# Reading a minibinder's interface with a TRAM domain protein

The surface covered by this binder ran from a short helix near the target's N-terminus, along a strand bearing methionine and phenylalanine, and across further strands that mixed charged and hydrophobic side chains. It also took in the C-terminal phenylalanine. The target was a TRAM domain-containing protein from Haloarculaceae, and the 82-residue minibinder met it with two strands and two helices.

Target sequence: MSMFSKFLTGMSFRSTTPTFEAGEEIEVYVTELDEESGELVAQVGETRLHFENGEADIVGCRVLAKVESFDDGEHRGRVTHRKTLSQGSF

Starting binder: SNERYDIIIDVNVLGKKRTLIVPYRREDSVEDVINRAIDRMVDFFEEVEGVKLSDEELREFRRYILERIEPRVREIIAEFLQ

Predicted complex (target, then binder):
């Protein structure tokens, strides 16, 4: 049994309209600052995740976020920024 | 173009789960997208293990991942961009 089989004990691809549950940790890109709400947004396929806080200077960054709540019917959720993983575009 | 697409991958490393978002654009080569996905998986693995892989281990691990994801990534990109 190789160490690599331990690494990929589970891997799957999701649809372009993902749903999330409170408590999940996800790595997303902050795709924009929504000018009307003043909130940072991560667009993931057709799903929109609004950040409860965060500075505008992280737009374009890859971040670790925690899901606080999610509306399955609207495909919208609220997340908190946990840490910035990389800066700039991908 | 500014239009973005996402490949969404659920990964489990030693019982730790994370959803990885791999963005891409129409002008990206498939190889760029695959390498980006591999980079995310390597980063997560090293986070879980708390160590960095040696150069040789990294080459072997990247090949292991590539062999498992490449056909599916190519399929997704082809379907999505039609």
């Amino acid at each position: 049994m190789s160490m690599f089989s331990k690494f990929l004990t589970g891997m799957s691809f999701r649809s372009t309209t993902p749903t999330f549950e409170a408590g999940e940790e996800i790595e997303v890109y902050v795709t924009e600052l929504d000018e009307e709400s003043g909130e940072l947004v991560a667009q993931v396929g057709e799903t929109r995740l609004h950040f409860e806080n965060g500075e505008a200077d992280i737009v374009g960054c890859r971040v670790l976020a925690k899901v606080e709540s999610f509306d399955d019917g609207e495909h919208r959720g609220r997340v908190t920024h946990r840490k910035t993983l990389s800066q700039g575009s991908f | 173009s500014n239009e973005r697409y996402d490949i969404i991958i659920d990964v489990n490393v030693l019982g730790k789960k994370r959803t990885l978002i791999v963005p891409y654009r129409r002008e990206d080569s498939v190889e760029d997208v695959i390498n980006r996905a591999i980079d995310r998986m390597v980063d997560f693995f090293e986070e879980v293990e708390g160590v960095k892989l040696s150069d040789e281990e990294l080459r072997e691990f990247r090949r292991y991942i590539l062999e498992r994801i490449e056909p599916r990534v190519r399929e997704i990109i082809a379907e999505f961009l039609q």

All structures and binding effects here came from computation, not measurement. At each step, a script made one or two substitutions in the template, meaning the best binder so far.

## The contacts at the target's two ends

Next to the starting template, the Arg25→Met variant was predicted to bind about equally well. In this binder loop, arginine and methionine both rested against the target's Phe90, which suggested that the contact did not need a positive charge.

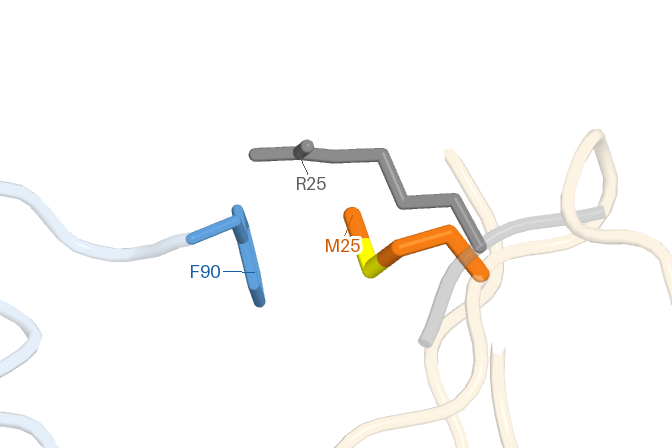
Arg25→Met beside the target's Phe90, with the old side chain gray, the new one orange and the target residue blue. Each close-up shows one of several predicted models, with close polar atoms joined by dashes; only those that persist from model to model count as bonds in the text.

The sequence containing Phe45→Val bound with much the same modelled tightness. Phenylalanine had reached from the binder's first helix to the target's Phe7, whereas the shorter valine made no lasting contact. The binder's Glu49 now met Phe7, perhaps compensating, while its Tyr64 lost the target's Leu8.

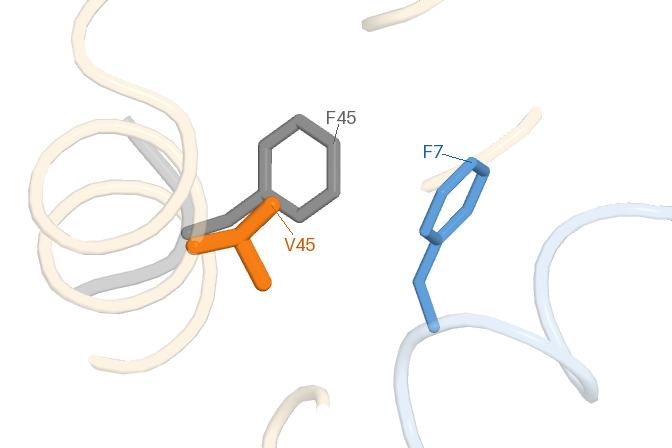
Phe45→Val, shown with the target's Phe7.

Introduced into the binder, Arg25→Tyr left the predicted affinity roughly conserved. Tyrosine only grazed the target's Phe90, and the binder's Pro23 lost that ring, although its Arg4 gained the target's Tyr29. Close packing from position 25 appeared dispensable.

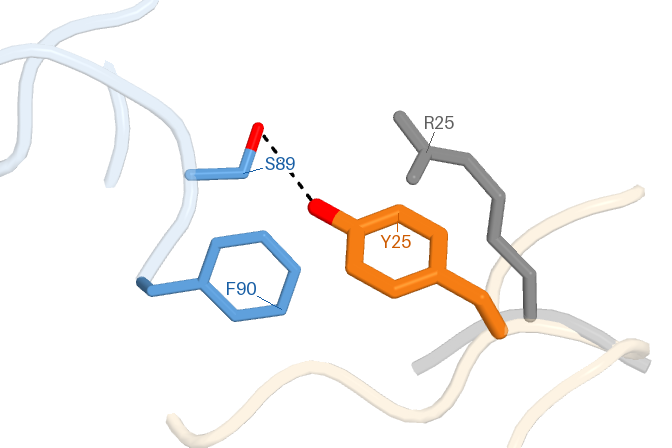
Arg25→Tyr near the target's Ser89 and Phe90.

The modelled complex suggested that Phe45→Ile + Phe80→Tyr did little to binding. Like valine, isoleucine gave up the target's Phe7 to the binder's Glu49. In the second helix, Tyr80 lay against the target's Thr16 as phenylalanine had. The binder's Val11 replaced its Tyr64 on the target's Leu8, and its Ile65 reached the target's Met11.

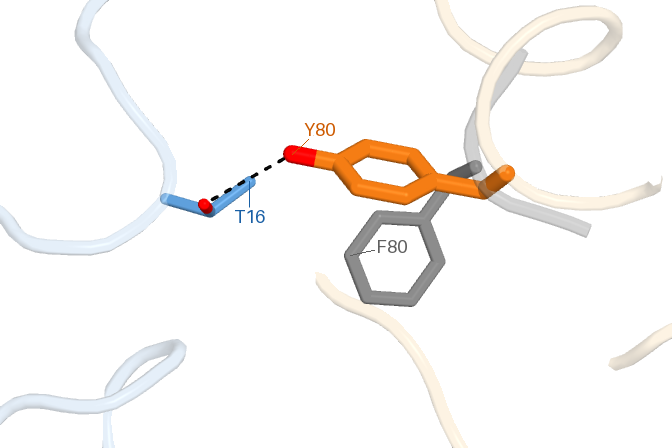
Phe80→Tyr beside the target's Thr16.

With Phe61→Met present, the binder's hold was expected to stay about the same. Both side chains reached from the second helix to the target's Phe4, so a flexible hydrophobic chain seemed an adequate stand-in for the ring.

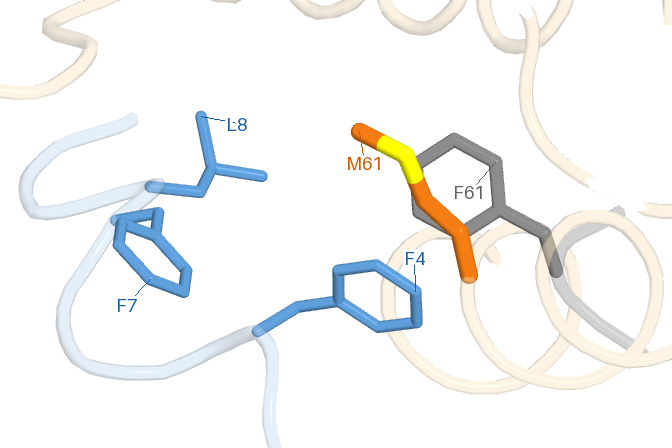
Phe61→Met with the target's Phe4, Phe7 and Leu8.

## The first strand and the helices

Compared with the template, the Asn12→Lys + Phe61→Leu variant was predicted to bind similarly. Lysine kept the first strand's backbone pairing with the target's Thr9 and Gly10, but shed asparagine's additional hydrogen bonds and packing there. Leu61 still touched the target's Phe4, while the binder's Ile69 lost the target's Met11. At position 12, the backbone may have mattered more than the side chain.

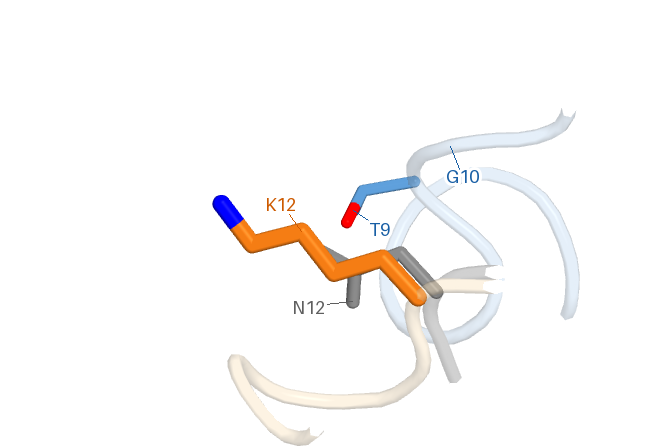
Asn12→Lys alongside the target's Thr9 and Gly10.

The sequence carrying Ile69→Trp + Phe80→Tyr showed essentially unchanged tightness in the calculation. Both second-helix positions kept their target partners: Met11 and Phe13 for position 69, and Thr16 for position 80. Elsewhere, a hydrogen bond to the target's Ser12 appeared and one to its Gly45 vanished. The larger side chains fitted without evident benefit.

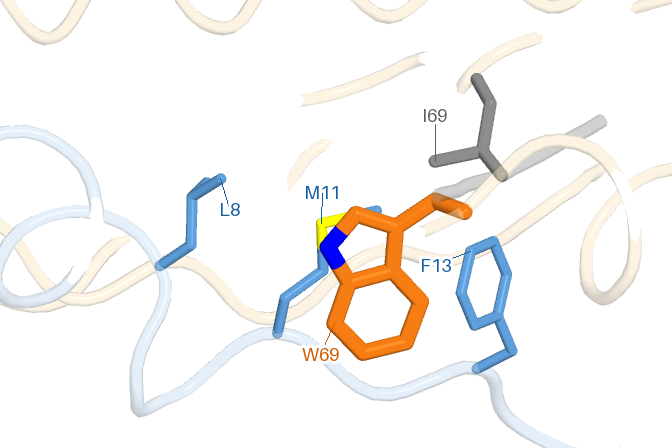
Ile69→Trp with the target's Leu8, Met11 and Phe13.

Placed in the second helix, Tyr64→Phe gave a predicted affinity close to the template's. The ring still covered the target's Phe4, Ser5 and Leu8, though the binder's Glu60 slipped off Phe4. The hydroxyl seemed unnecessary, and the starting design remained the template.

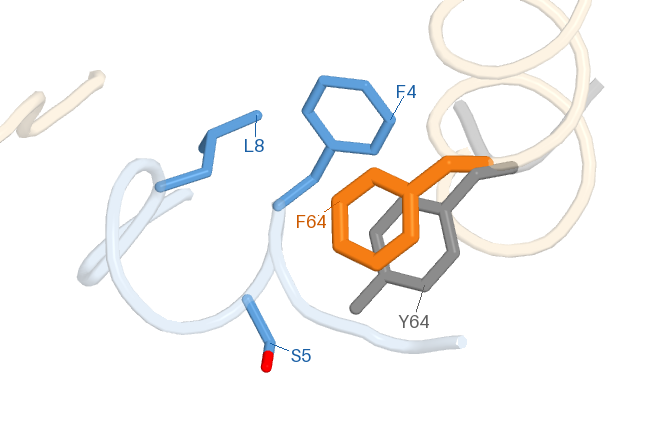
Tyr64→Phe beside the target's Phe4, Ser5 and Leu8.

Modelling indicated that Asp6→His tightened binding greatly. On the first strand, aspartate had hydrogen-bonded to the backbone of the target's Gly45. Histidine instead lay against the target's Val44, taking over from the binder's Ile8. The binder's Phe61 and Ile65 also gained the target's Leu8 and Met11, respectively. A largely neutral ring plausibly suited the hydrophobic valine better than a carboxylate, which is costly to strip of water. This variant became the template.

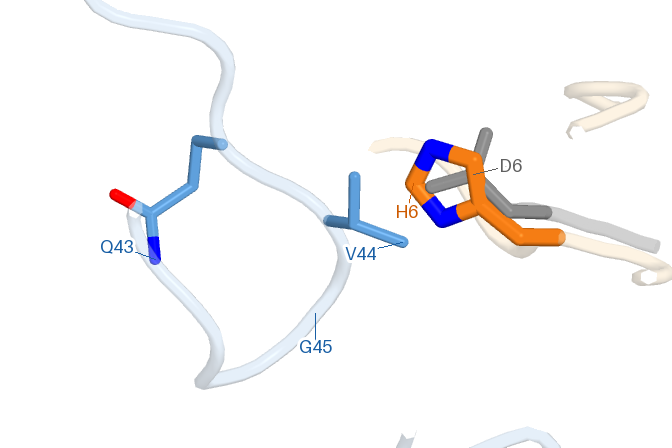
Asp6→His near the target's Gln43, Val44 and Gly45.

Once Arg40→Tyr was added, the binder's predicted hold became far tighter. Arginine, in the first helix, had hydrogen-bonded to the target's Tyr29 while pressing against the target's Arg62, bringing like charges together. Tyrosine preserved both the bond and the packing without the charge, so relief of repulsion was a likely explanation. The binder's Arg4 also gained a hydrogen bond to the backbone of the target's Phe90, while its Phe61 left the target's Leu8. Tyr40 joined His6 in the template.

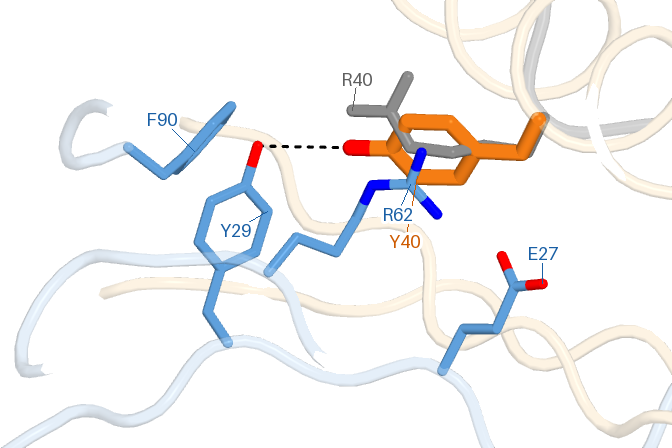
Arg40→Tyr among the target's Glu27, Tyr29, Arg62 and Phe90.

## Around the target's Phe7

Next to this template, the Val13→Trp + Glu47→Asp variant was predicted to bind worse. Valine on the first strand had only brushed the target, whereas tryptophan leaned on its Phe7 and Leu8. In the first helix, Asp47 kept a salt bridge to the target's Lys83 and escaped the like charge of its Glu27. However, the binder's Glu60 and Arg68 lost the target's Phe4 and Met11, respectively. Tryptophan's bulk may have disturbed that packing, but neither substitution was tested alone, and both were dropped.

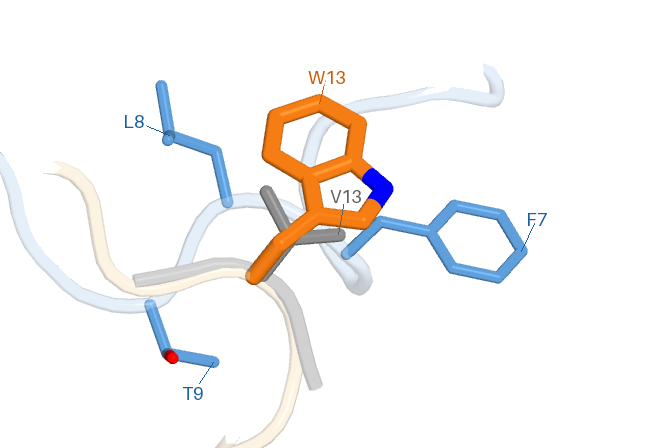
Val13→Trp with the target's Phe7, Leu8 and Thr9.

The sequence containing Leu14→Ser bound about as tightly as the template in the model. Serine lost leucine's packing against the target's Phe7 but retained this loop's backbone hydrogen bond to it. The binder's Asn12 also lost a hydrogen bond to the target's Thr9. A large hydrophobic side chain seemed optional here.

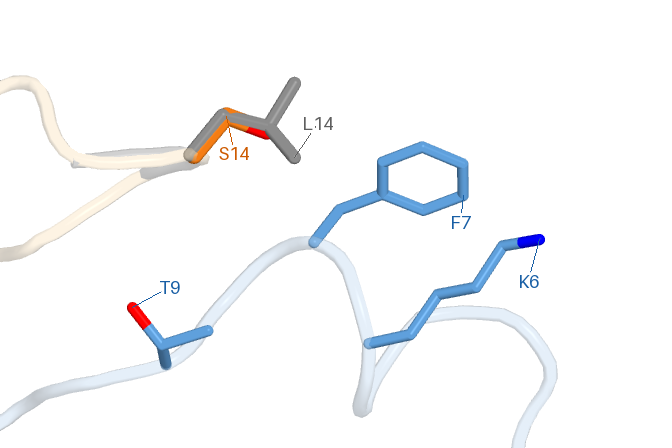
Leu14→Ser near the target's Lys6, Phe7 and Thr9.

Introduced into the first helix, Phe45→Tyr roughly conserved the computed affinity. Either ring contacted the target's Phe4 and Phe7, although with tyrosine the binder's Glu49 no longer touched Phe7. Together with the earlier valine and isoleucine variants, this pointed to a tolerant position.

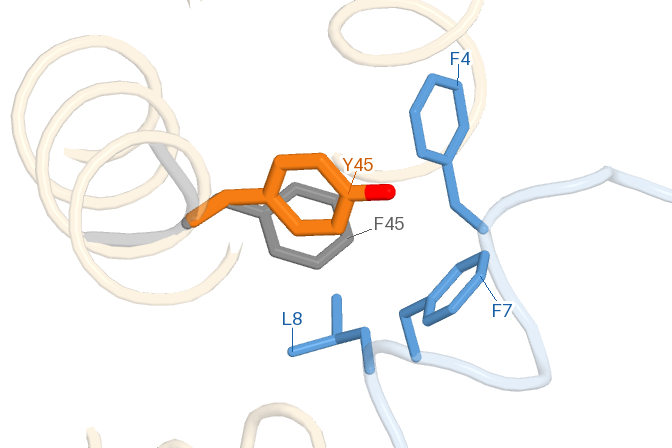
Phe45→Tyr beside the target's Phe4, Phe7 and Leu8.

## The strands beside the target's Arg14

The calculation suggested that Thr19→Trp loosened binding severely. The binder's threonine, on the second strand, had paired its backbone with the target's Glu25 and Glu27, touched its Ile26 and hydrogen-bonded to its Arg14. With tryptophan, the binder could not be placed reliably, so there were no new contacts to interpret. A bulky ring probably could not fit where the small, strand-favoring threonine had sat, and the template kept Thr19.

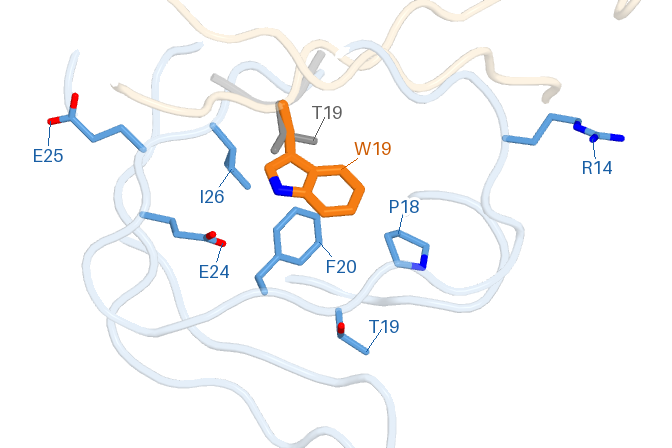
The binder's Thr19→Trp, with target residues including Arg14, Phe20, Glu25 and Ile26.

With Asp10→Tyr in place, the binder's hold was expected to loosen sharply. This first-strand position kept its backbone pairing with the target's Ser12 and its packing against the target's Arg14, but traded the salt bridge to that arginine for a hydrogen bond to the backbone of the target's Thr19. Other contacts shifted too: the binder's Ile7, Asn12 and Arg18 lost packing against the target's Phe13, Gly10 and Glu27, respectively. Accommodating the ring may have strained both strands. The substitution was discarded.

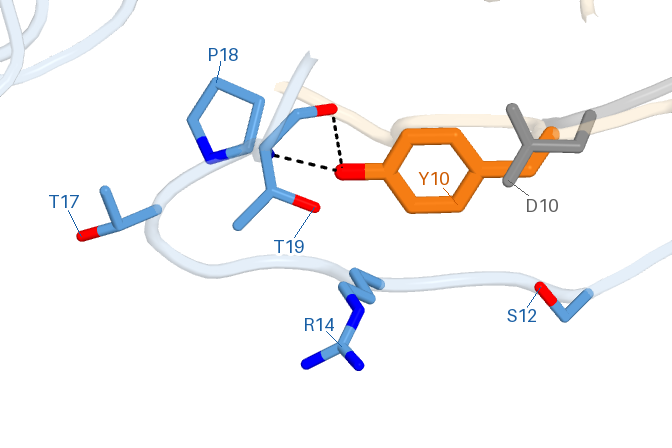
Asp10→Tyr, with target residues including Ser12, Arg14 and Thr19.

## Across the interface, from the target's Phe90 to its first strand

Against the template, the Arg4→Ile + Glu49→Leu variant was predicted to bind better. In a binder loop, isoleucine kept arginine's packing against the target's Phe90 while giving up the hydrogen bond to its backbone. Leu49, in the first helix, barely reached the target's Phe7, which glutamate had contacted. These contacts did not explain the gain. Removing charges near aromatic rings might have helped, but neither substitution could be credited alone. Both entered the template.

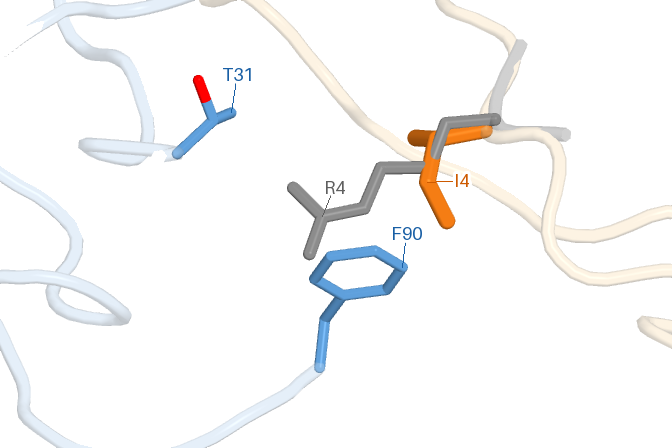
Arg4→Ile near the target's Thr31 and Phe90.

The sequence with Arg68→Val bound with little change in predicted tightness. Valine touched the target's Met11 from the second helix, as arginine had, so the charge appeared unnecessary. The binder's Tyr64 and Ile65 lost the target's Leu8 and Met11, respectively, at no evident net cost.

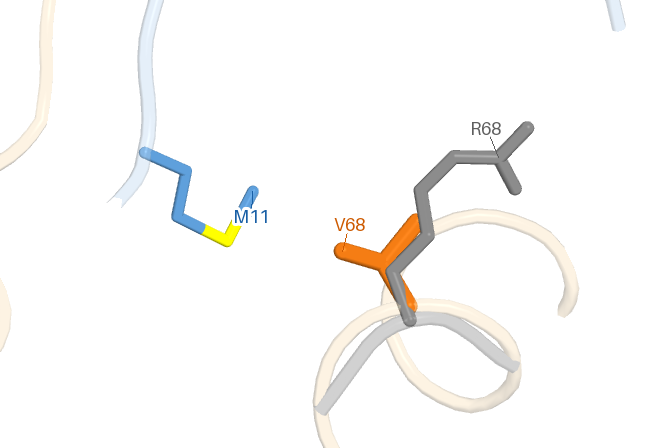
Arg68→Val beside the target's Met11.

Built into the second strand, Pro23→Tyr left the modelled affinity about where it was. Tyrosine kept proline's contacts with the target's Tyr29 and Phe90, reached its Val28 and hydrogen-bonded to the backbone of its Gln43. Meanwhile, the binder's Tyr40 lost its hydrogen bond to Tyr29, and the binder's Asp43 its salt bridge to the target's Arg62. Gains and losses may have cancelled.

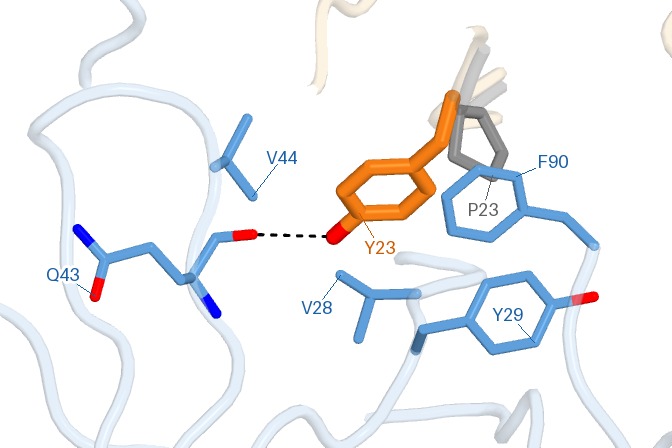
Pro23→Tyr among the target's Val28, Tyr29, Gln43, Val44 and Phe90.

The modelled complex suggested that Asp10→Leu hardly changed binding. Leucine kept the backbone pairing with the target's Ser12 and lay against its Arg14 without a salt bridge. Losing that bridge was therefore unlikely to explain the tyrosine result by itself, and side-chain size or shape offered a better account. The template stayed as it was.

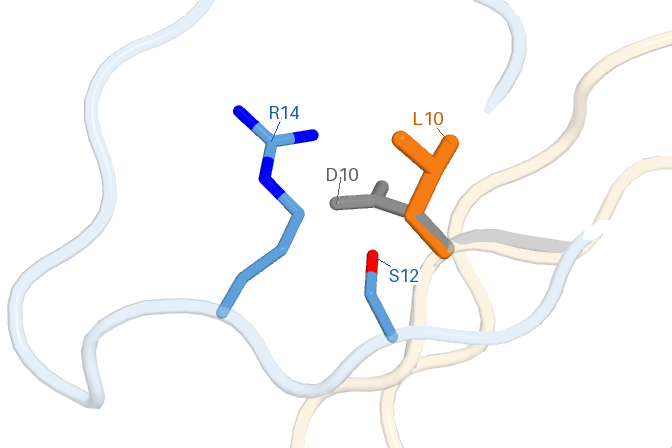
Asp10→Leu alongside the target's Ser12 and Arg14.

## The whole interface

The best design carried Arg4→Ile + Asp6→His + Arg40→Tyr + Glu49→Leu. It was predicted to bind far better than the start, with a confidently modelled interface.

Final binder: SNEIYHIIIDVNVLGKKRTLIVPYRREDSVEDVINRAIDYMVDFFEEVLGVKLSDEELREFRRYILERIEPRVREIIAEFLQ

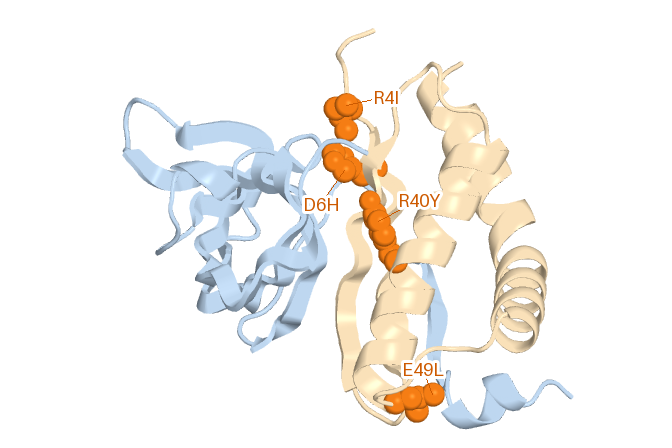
The final complex, with the target pale blue, the binder pale orange and side chains that differ from the start as orange spheres.

The predictions favored a binder built on backbone pairing, with positions 8, 10, 12 and 14 following the target from Arg14 back to Phe7, and positions 19 and 21 pairing with its Glu25 and Glu27 strand. Hydrophobic binder side chains, including Ile7, Ile9, Met41, Phe61, Tyr64 and Ile69, covered the target's Phe4, Met11 and Phe13.

On that framework, the clearest preferences were histidine at position 6, against the target's Val44, and tyrosine at 40, an uncharged hydrogen-bonding residue beside the target's Tyr29 and Arg62. Hydrophobic residues at 4 and 49 were favored as a pair. Positions 25, 45 and 61 accepted every replacement tried, and extra contacts alone did not ensure a better prediction.

The models argued for keeping a small threonine at binder position 19 and a moderately sized aspartate or leucine at 10. They disfavored a positive charge at 40, the combination of Trp13 and Asp47, and especially the large aromatic rings tried at 10 and 19, where the binder's strands met the target's Arg14.